Our target was a transcriptional regulator from Acidithiobacillus.

Target sequence: MNLISYLDEFGNSALAQALGVTPSLISQWKTGRRNISPESAIRIERATAGAVTRAELRPDIFGPLGGIRDQGAV

Starting antibody Fv, numbered sequentially along its heavy (H:) and light (L:) chains: VH: QVQLVESGGGLVKPGGSLRLSCAASGFISSNPYSNWVRQAPGKGLEWVGRIGSKASGYTTDHAAPVKGRFAISRDDSENTLYLQMNSLKTEDTAVYYCTTDTTIVRNGEILTLWVWGQGTMVTVSS VL: DIQMTQSPSSLSASVGDRVTITCRAGQSVYKELNWYQQKPGKAPKLLIYAVDNLESGVPSRFSGSGSGTDFTLTISSLQREDFATYYCQQDVYGLSFGGGTKVEIK

Predicted starting complex, target first:
Amino acid sequence: MNLISYLDEFGNSALAQALGVTPSLISQWKTGRRNISPESAIRIERATAGAVTRAELRPDIFGPLGGIRDQGAV
Amino acid sequence: QVQLVESGGGLVKPGGSLRLSCAASGFISSNPYSNWVRQAPGKGLEWVGRIGSKASGYTTDHAAPVKGRFAISRDDSENTLYLQMNSLKTEDTAVYYCTTDTTIVRNGEILTLWVWGQGTMVTVSS
Amino acid sequence: DIQMTQSPSSLSASVGDRVTITCRAGQSVYKELNWYQQKPGKAPKLLIYAVDNLESGVPSRFSGSGSGTDFTLTISSLQREDFATYYCQQDVYGLSFGGGTKVEIK
């Protein structure tokens, strides 16, 4: 599921507490006002038990083309 | 604390099939991923595939050498992970481990720890 | 499907020696790098998680360092029970392992 659907079902405060971040940061991620770092994408996936994946949050880094590009960039 | 026990290994001829089980003695339904990893005699560890939690929709992914031949499933009501192996080849000979991640929080960090079973031996020989 | 290059593939050392094992990832795995010890006929045993955190019951002679693509496992004073094979493992881009380092008694 995407982050927005997850937060609509389970709430911003629960995820903020699980991640040790502010609810304001969760709101900024939800609205797209702040980019989700690769490290935060990994932590979100873990905290959501895989419901929201790192590849969905950062397809440019964790998507198939991100990994393939690094292997072929030599 | 989750403990994992693999079973169902044995001797099988090339082209045959075998089903491995991984029984958990703890609750695994909330774990994000469960994996099968194999180790050929005298060789290193090789990832075989994974299955996600119920929250992820039980999504699966497999290593290229086994894709289309192996299938991972889980039964959360029985706390059991399965590996169905079809069209077995001699190069599939290995000890097969199940492993699952556990999420912990330490010093504000969300970390993964991997729990391993003791393995079950699969020998594919003519 | 990320390449993990582990060096050396084997080494011989004496009790009391300082041993260093390196692991290089084909692309950044951030701090998501674990180290395992495996003895013959046994499952891998977690030593170090998230680069530099010792698992419970692991002796303080084991340490880890690095970030991004380059990581090191160090045994400060090798003991007889440390002769084993060591693997690095990443879980950022699927689950993959280094080729292993066999530590043998000299």

Every structure and outcome here came from computer prediction, and none was confirmed by experiment.

## Trial 1: H:Thr103

Isoleucine in place of H:Thr103, in CDR-H3, was predicted to be favorable for binding. The threonine had only grazed the target's Arg46, whereas isoleucine packed against it. We tend to think of arginine as a charge, but it also has a hydrocarbon stem, which probably suited the larger, nonpolar side chain. This design became the parent, the best so far and the base for further edits.

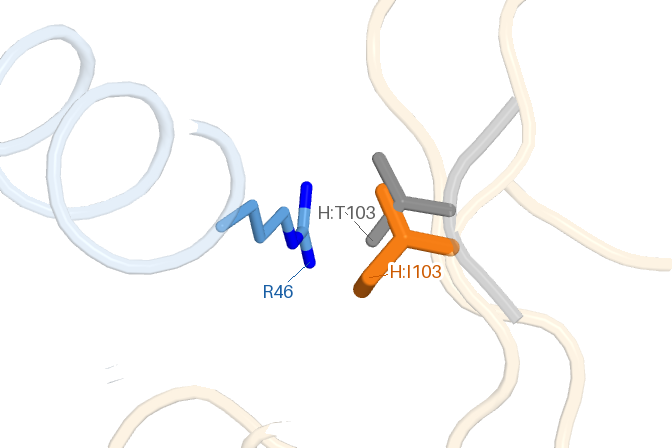
Isoleucine (orange) in place of H:Thr103 (gray), with target Arg46 (blue). In every panel, a dashed line is a polar contact in that particular model; the text goes by what most predictions agree on, which may be fewer bonds.

## Trial 2: H:Ile103, H:Ile110, L:Asp91

With glutamate in place of H:Ile103, aspartate in place of H:Ile110 and histidine in place of L:Asp91, the binder was predicted to hold the target far more loosely than the parent did. All three old residues had engaged target Arg46. H:Ile103 packed against it, H:Ile110 added packing and a backbone hydrogen bond, and L:Asp91, in CDR-L3, formed a salt bridge. The variant had no reliable pose, perhaps because so much around one arginine changed at once.

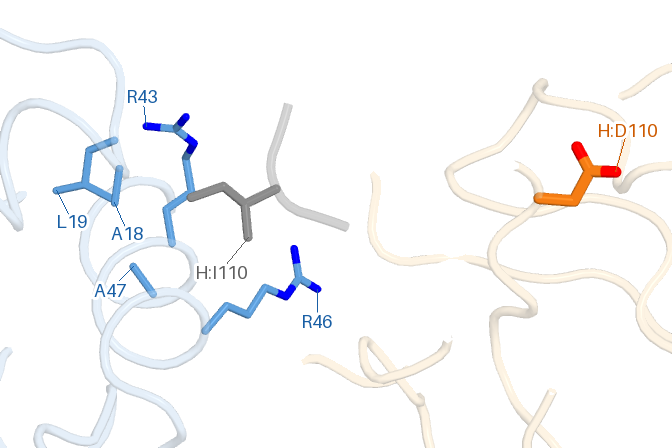
Aspartate in place of H:Ile110, laid onto the parent's pose, with target Leu19, Arg43 and Arg46.

## Trial 3: L:Tyr30

Leucine in place of L:Tyr30, in CDR-L1, left predicted binding about level, so the parent stayed. Tyrosine had lain against target Pro38, Glu39 and Ile42, and leucine kept the first two. Apparently a sizeable nonpolar side chain could stand in for the ring.

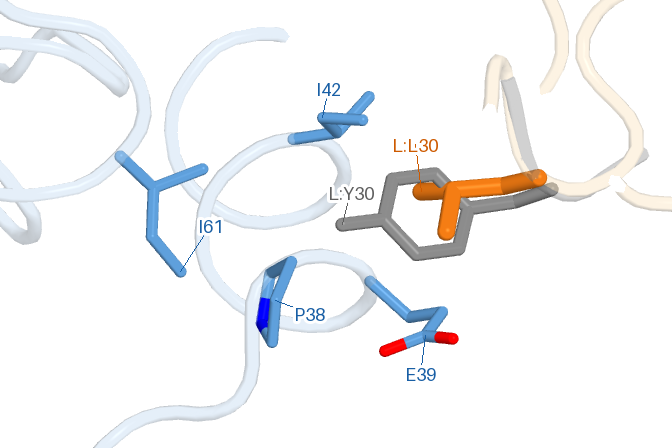
Leucine in place of L:Tyr30, with target Pro38, Glu39 and Ile42.

## Trial 4: L:Tyr30 again

Glycine in place of L:Tyr30 brought a decline in predicted affinity. With no side chain, the position lost its hold on target Pro38, Glu39 and Ile42. The pose shifted, and H:Ile110 lost its backbone hydrogen bond to target Arg46. We can infer that bulk here helped seat the whole antibody.

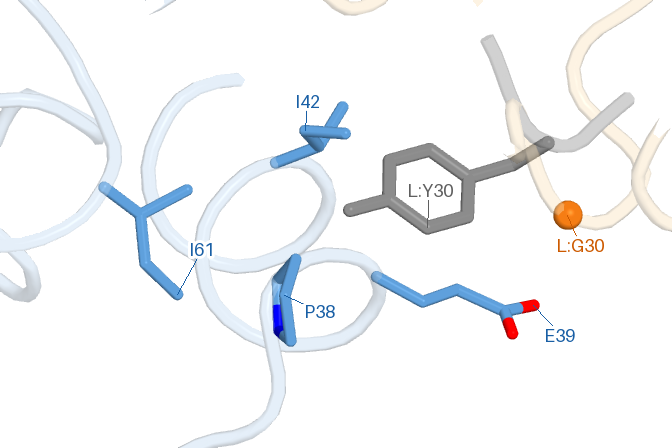
Glycine in place of L:Tyr30, with target Pro38, Glu39 and Ile42.

## Trial 5: H:Thr112

With tryptophan in place of H:Thr112, in CDR-H3, the binder underperformed the parent in the prediction. Threonine had hydrogen-bonded to target Arg46, while tryptophan lay against Arg46 and Ala47. The pose moved, and although H:Pro32 reached Arg46, H:Ile103 and H:Ile110 lost their grip on it. The big ring seemingly made its contacts at its neighbours' expense.

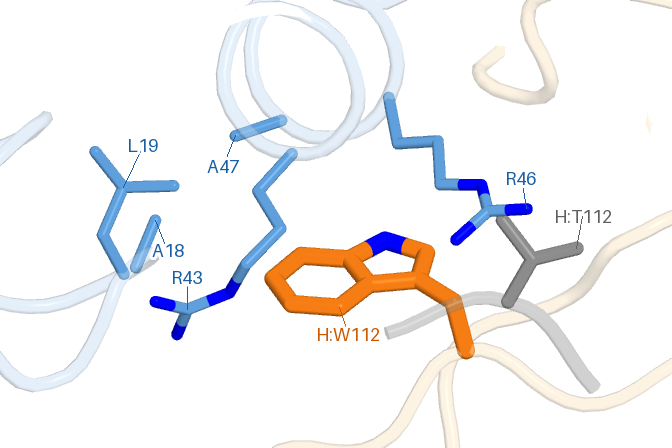
Tryptophan in place of H:Thr112, with the parent laid onto the new pose, beside target Arg46 and Ala47.

## Trial 6: L:Asp91

The variant with arginine in place of L:Asp91 was predicted to bind less strongly than the parent. Aspartate had made a salt bridge with target Arg46 and a backbone hydrogen bond to target Arg54. No trustworthy pose emerged, but a long, positive side chain beside those arginines plausibly brought repulsion or crowding.

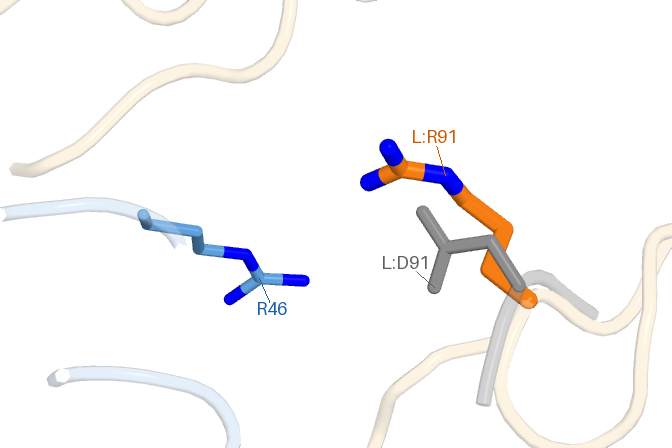
Arginine in place of L:Asp91, laid onto the parent's pose, with target Arg46.

## Trial 7: H:Ser53, H:Ile110, L:Gln27

Methionine in place of H:Ser53, valine in place of H:Ile110 and serine in place of L:Gln27 were together predicted to be highly unfavorable for binding. In CDR-H2, H:Ser53 had hydrogen-bonded to the backbone of target Ala49, a job methionine's side chain cannot do. H:Ile110 had rested on target Leu19 and Arg46, and L:Gln27 had merely brushed target Ile68. The variant could not be placed reliably, and we cannot single out one edit.

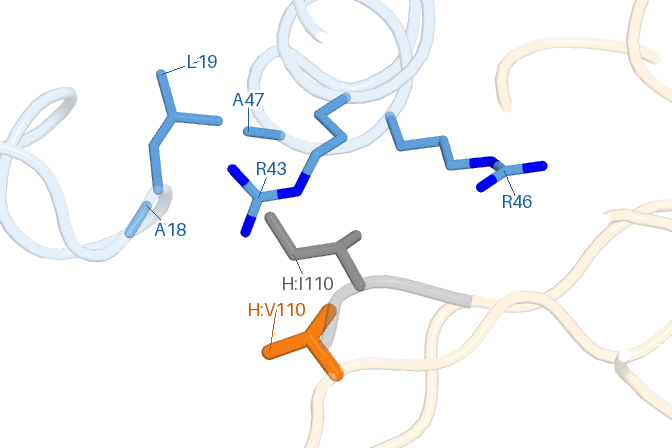
Valine in place of H:Ile110, laid onto the parent's pose, with target Leu19 and Arg46.

## Trial 8: Back to L:Tyr30

With glutamate in place of L:Tyr30, the binder was expected to hold on far more loosely than the parent, and no dependable pose emerged. Recall that leucine was tolerated here and glycine was not. Glutamate offered length, but presumably put a negative charge near the target's acidic Glu39 and nonpolar Pro38 and Ile42.

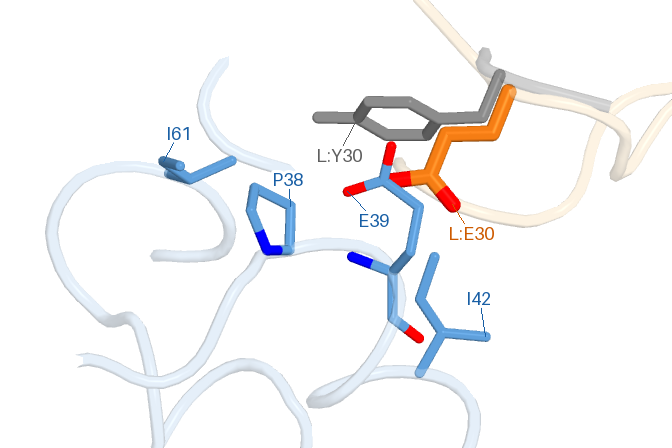
Glutamate in place of L:Tyr30, laid onto the parent's pose, with target Pro38, Glu39 and Ile42.

## Trial 9: L:Val92

Alanine in place of L:Val92, in CDR-L3, sent predicted binding up and gave us a new parent. Alanine kept the backbone hydrogen bond to target Arg54 but gave up valine's packing on target Ile42 and Phe62. Now consider the neighbours: L:Tyr30 gained contact with Phe62, and L:Glu32 with Ile42. The smaller side chain may have let CDR-L1 settle onto that patch.

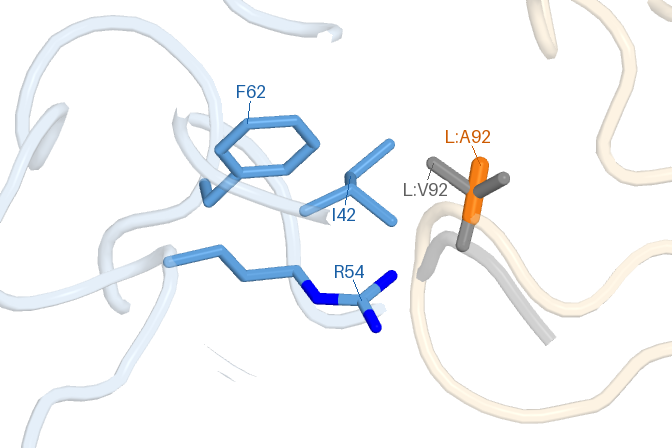
Alanine in place of L:Val92, with target Ile42, Arg54 and Phe62.

## Trial 10: H:Ser56, H:Ile110, L:Asp91

The variant with asparagine in place of H:Ser56, aspartate in place of H:Ile110 and glutamine in place of L:Asp91 was predicted to bind far more strongly, and it became the parent. Serine had hardly reached target Gly50, but asparagine packed there and hydrogen-bonded to its backbone. H:Asp110 traded isoleucine's contacts with target Leu19, Arg43 and Arg46 for a salt bridge to Arg43. Glutamine kept the backbone hydrogen bond to target Arg54, replacing an aspartate that by then no longer bridged to Arg46.

The pose shifted too. H:Pro32 met target Glu45 and Arg46, H:Val105 met Leu19, and H:Thr112 lost its bond to Arg46. Notice that H:Asp110 had also appeared in trial 2, so its surroundings probably mattered, and no edit can take sole credit.

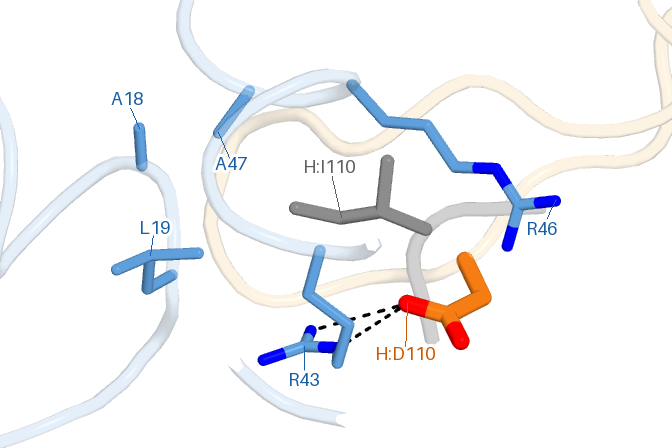
Aspartate in place of H:Ile110, with target Leu19, Arg43 and Arg46.

## Trial 11: H:Ile104, H:Arg106, H:Leu113

Leucine in place of H:Ile104, isoleucine in place of H:Arg106 and valine in place of H:Leu113 produced no real departure from the parent's predicted affinity and were not kept. Before and after, these CDR-H3 positions at most skimmed the target, which probably explains their tolerance.

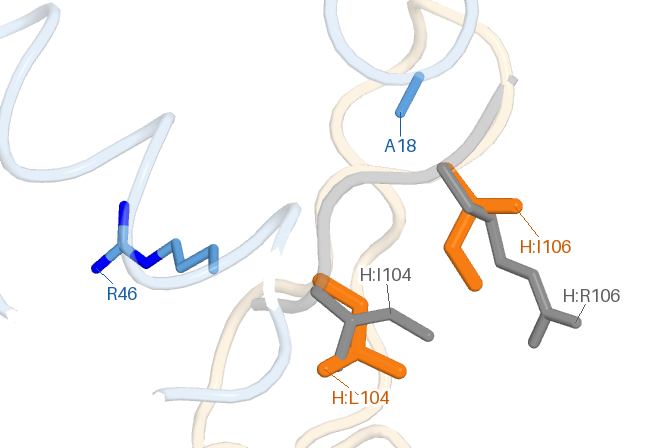
Isoleucine in place of H:Arg106 and leucine in place of H:Ile104, with target Ala18 and Arg46.

## Trial 12: H:Thr112 again

With serine in place of H:Thr112, the binder roughly matched the parent in the prediction, and threonine stayed. Neither residue made steady contact with the target in this pose. Nearby, the backbone of H:Gly108 swapped a hydrogen bond with target Gln17 for one with Arg43, apparently an even trade.

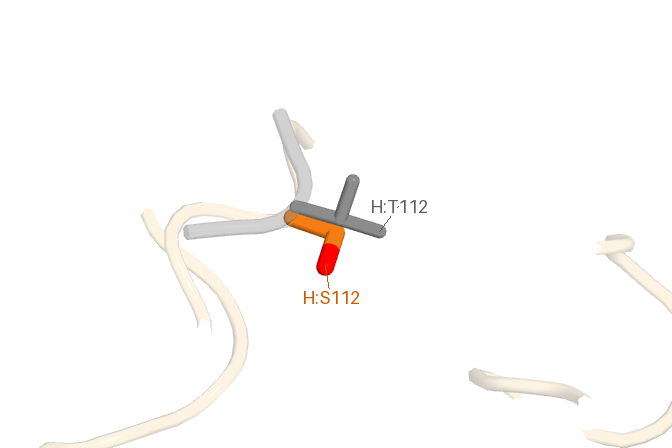
Serine in place of H:Thr112, with no target residue near enough to draw.

## Trial 13: H:Asn56, H:Arg106, L:Gln91

Serine in place of H:Asn56, isoleucine in place of H:Arg106 and aspartate in place of L:Gln91 were computed to be highly unfavorable for binding. The parent had bonded to target Gly50 through H:Asn56 and to Arg54 through L:Gln91, while the variant found no convincing pose. Since H:Ile106 was tolerated in trial 11, suspicion fell on the two reversions, though we cannot separate them.

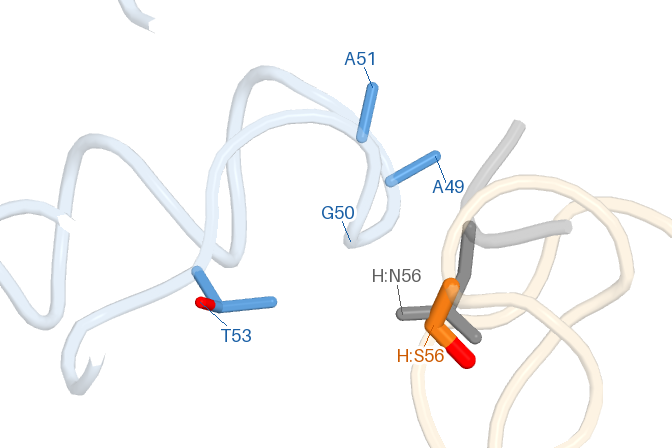
Serine in place of H:Asn56, with target Ala49, Gly50 and Ala51.

## Trial 14: H:Glu109

With leucine in place of H:Glu109, in CDR-H3, the modelled binder held the target more loosely than the parent did. Glutamate had only grazed target Ala18, and leucine made no steady contact, so direct contacts did not explain this. The effect may have run through loop shape: H:Val105 left target Leu19 and Arg43, and H:Pro32 left Glu45, although H:Thr112 regained its bond to Arg46.

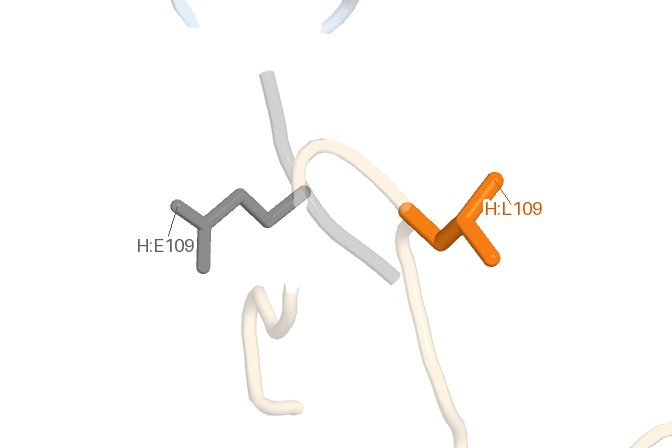
Leucine in place of H:Glu109, with no target residue near enough to draw.

## Trial 15: H:Asp110, L:Tyr30, L:Tyr93

Glutamate in place of H:Asp110, isoleucine in place of L:Tyr30 and arginine in place of L:Tyr93 sent predicted binding down. Despite keeping the charge, glutamate lost the salt bridge to target Arg43. Both light-chain positions lost target Ile61, though arginine packed against Phe62 and Gly63 and hydrogen-bonded to the backbone of Phe62 and Pro64. Elsewhere, H:Tyr33 let go of target Glu45, and H:Val105 of Leu19. Any of these losses could have contributed.

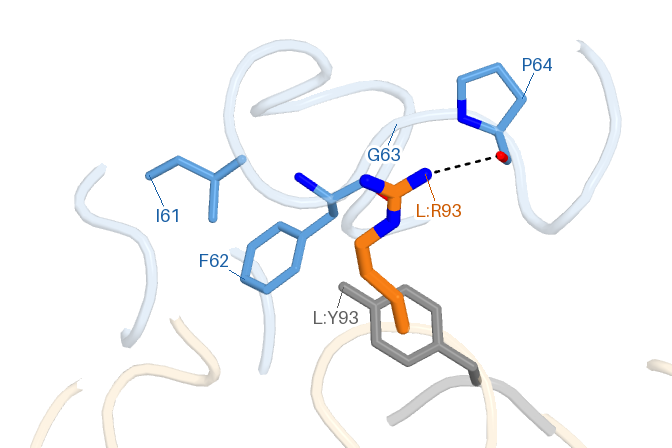
Arginine in place of L:Tyr93, with target Ile61, Phe62, Gly63 and Pro64.

## What the predictions favored

The best design came from trial 10, with a confidently modelled interface and far better predicted binding than the start. It carried forward H:Asn56, H:Ile103, H:Asp110, L:Gln91 and L:Ala92.

Final sequence: VH: QVQLVESGGGLVKPGGSLRLSCAASGFISSNPYSNWVRQAPGKGLEWVGRIGSKANGYTTDHAAPVKGRFAISRDDSENTLYLQMNSLKTEDTAVYYCTTDTIIVRNGEDLTLWVWGQGTMVTVSS VL: DIQMTQSPSSLSASVGDRVTITCRAGQSVYKELNWYQQKPGKAPKLLIYAVDNLESGVPSRFSGSGSGTDFTLTISSLQREDFATYYCQQQAYGLSFGGGTKVEIK

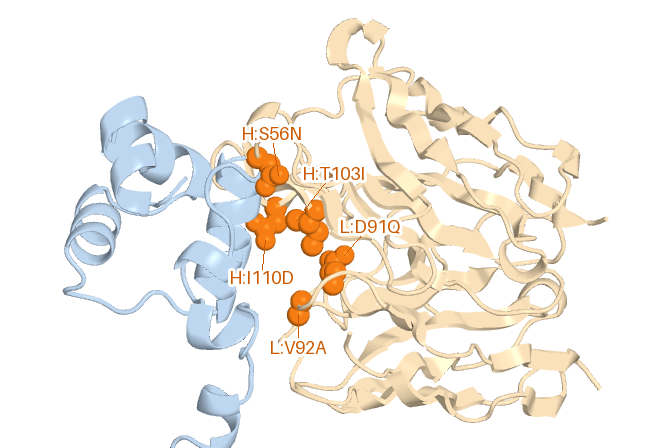
The final complex, with the target pale blue, the binder pale orange and the changed side chains as orange spheres.

So what did this target want? Around its Arg46, the predictions favored nonpolar packing from H:Ile103, H:Val105 and H:Pro32, with a salt bridge from L:Glu32. A short acid, H:Asp110, paired with target Arg43, though it succeeded only alongside H:Asn56 and a neutral L:Gln91. Polar H:Ser53 and H:Asn56 bonded to the target's backbone at Ala49 and Gly50, and H:Tyr33 to Glu45. Backbone bonds tied H:Asn107 and H:Gly108 to target Ala18, and L:Gln91 and L:Ala92 to Arg54. The target's nonpolar patch of Pro38, Ile61 and Phe62 suited bulky L:Tyr30 and L:Tyr93 beside a small L:Ala92.

The predictions argued against glycine or glutamate in place of L:Tyr30, arginine in place of L:Asp91, tryptophan in place of H:Thr112 and leucine in place of H:Glu109, and against replacing H:Ile103 together with other partners of target Arg46.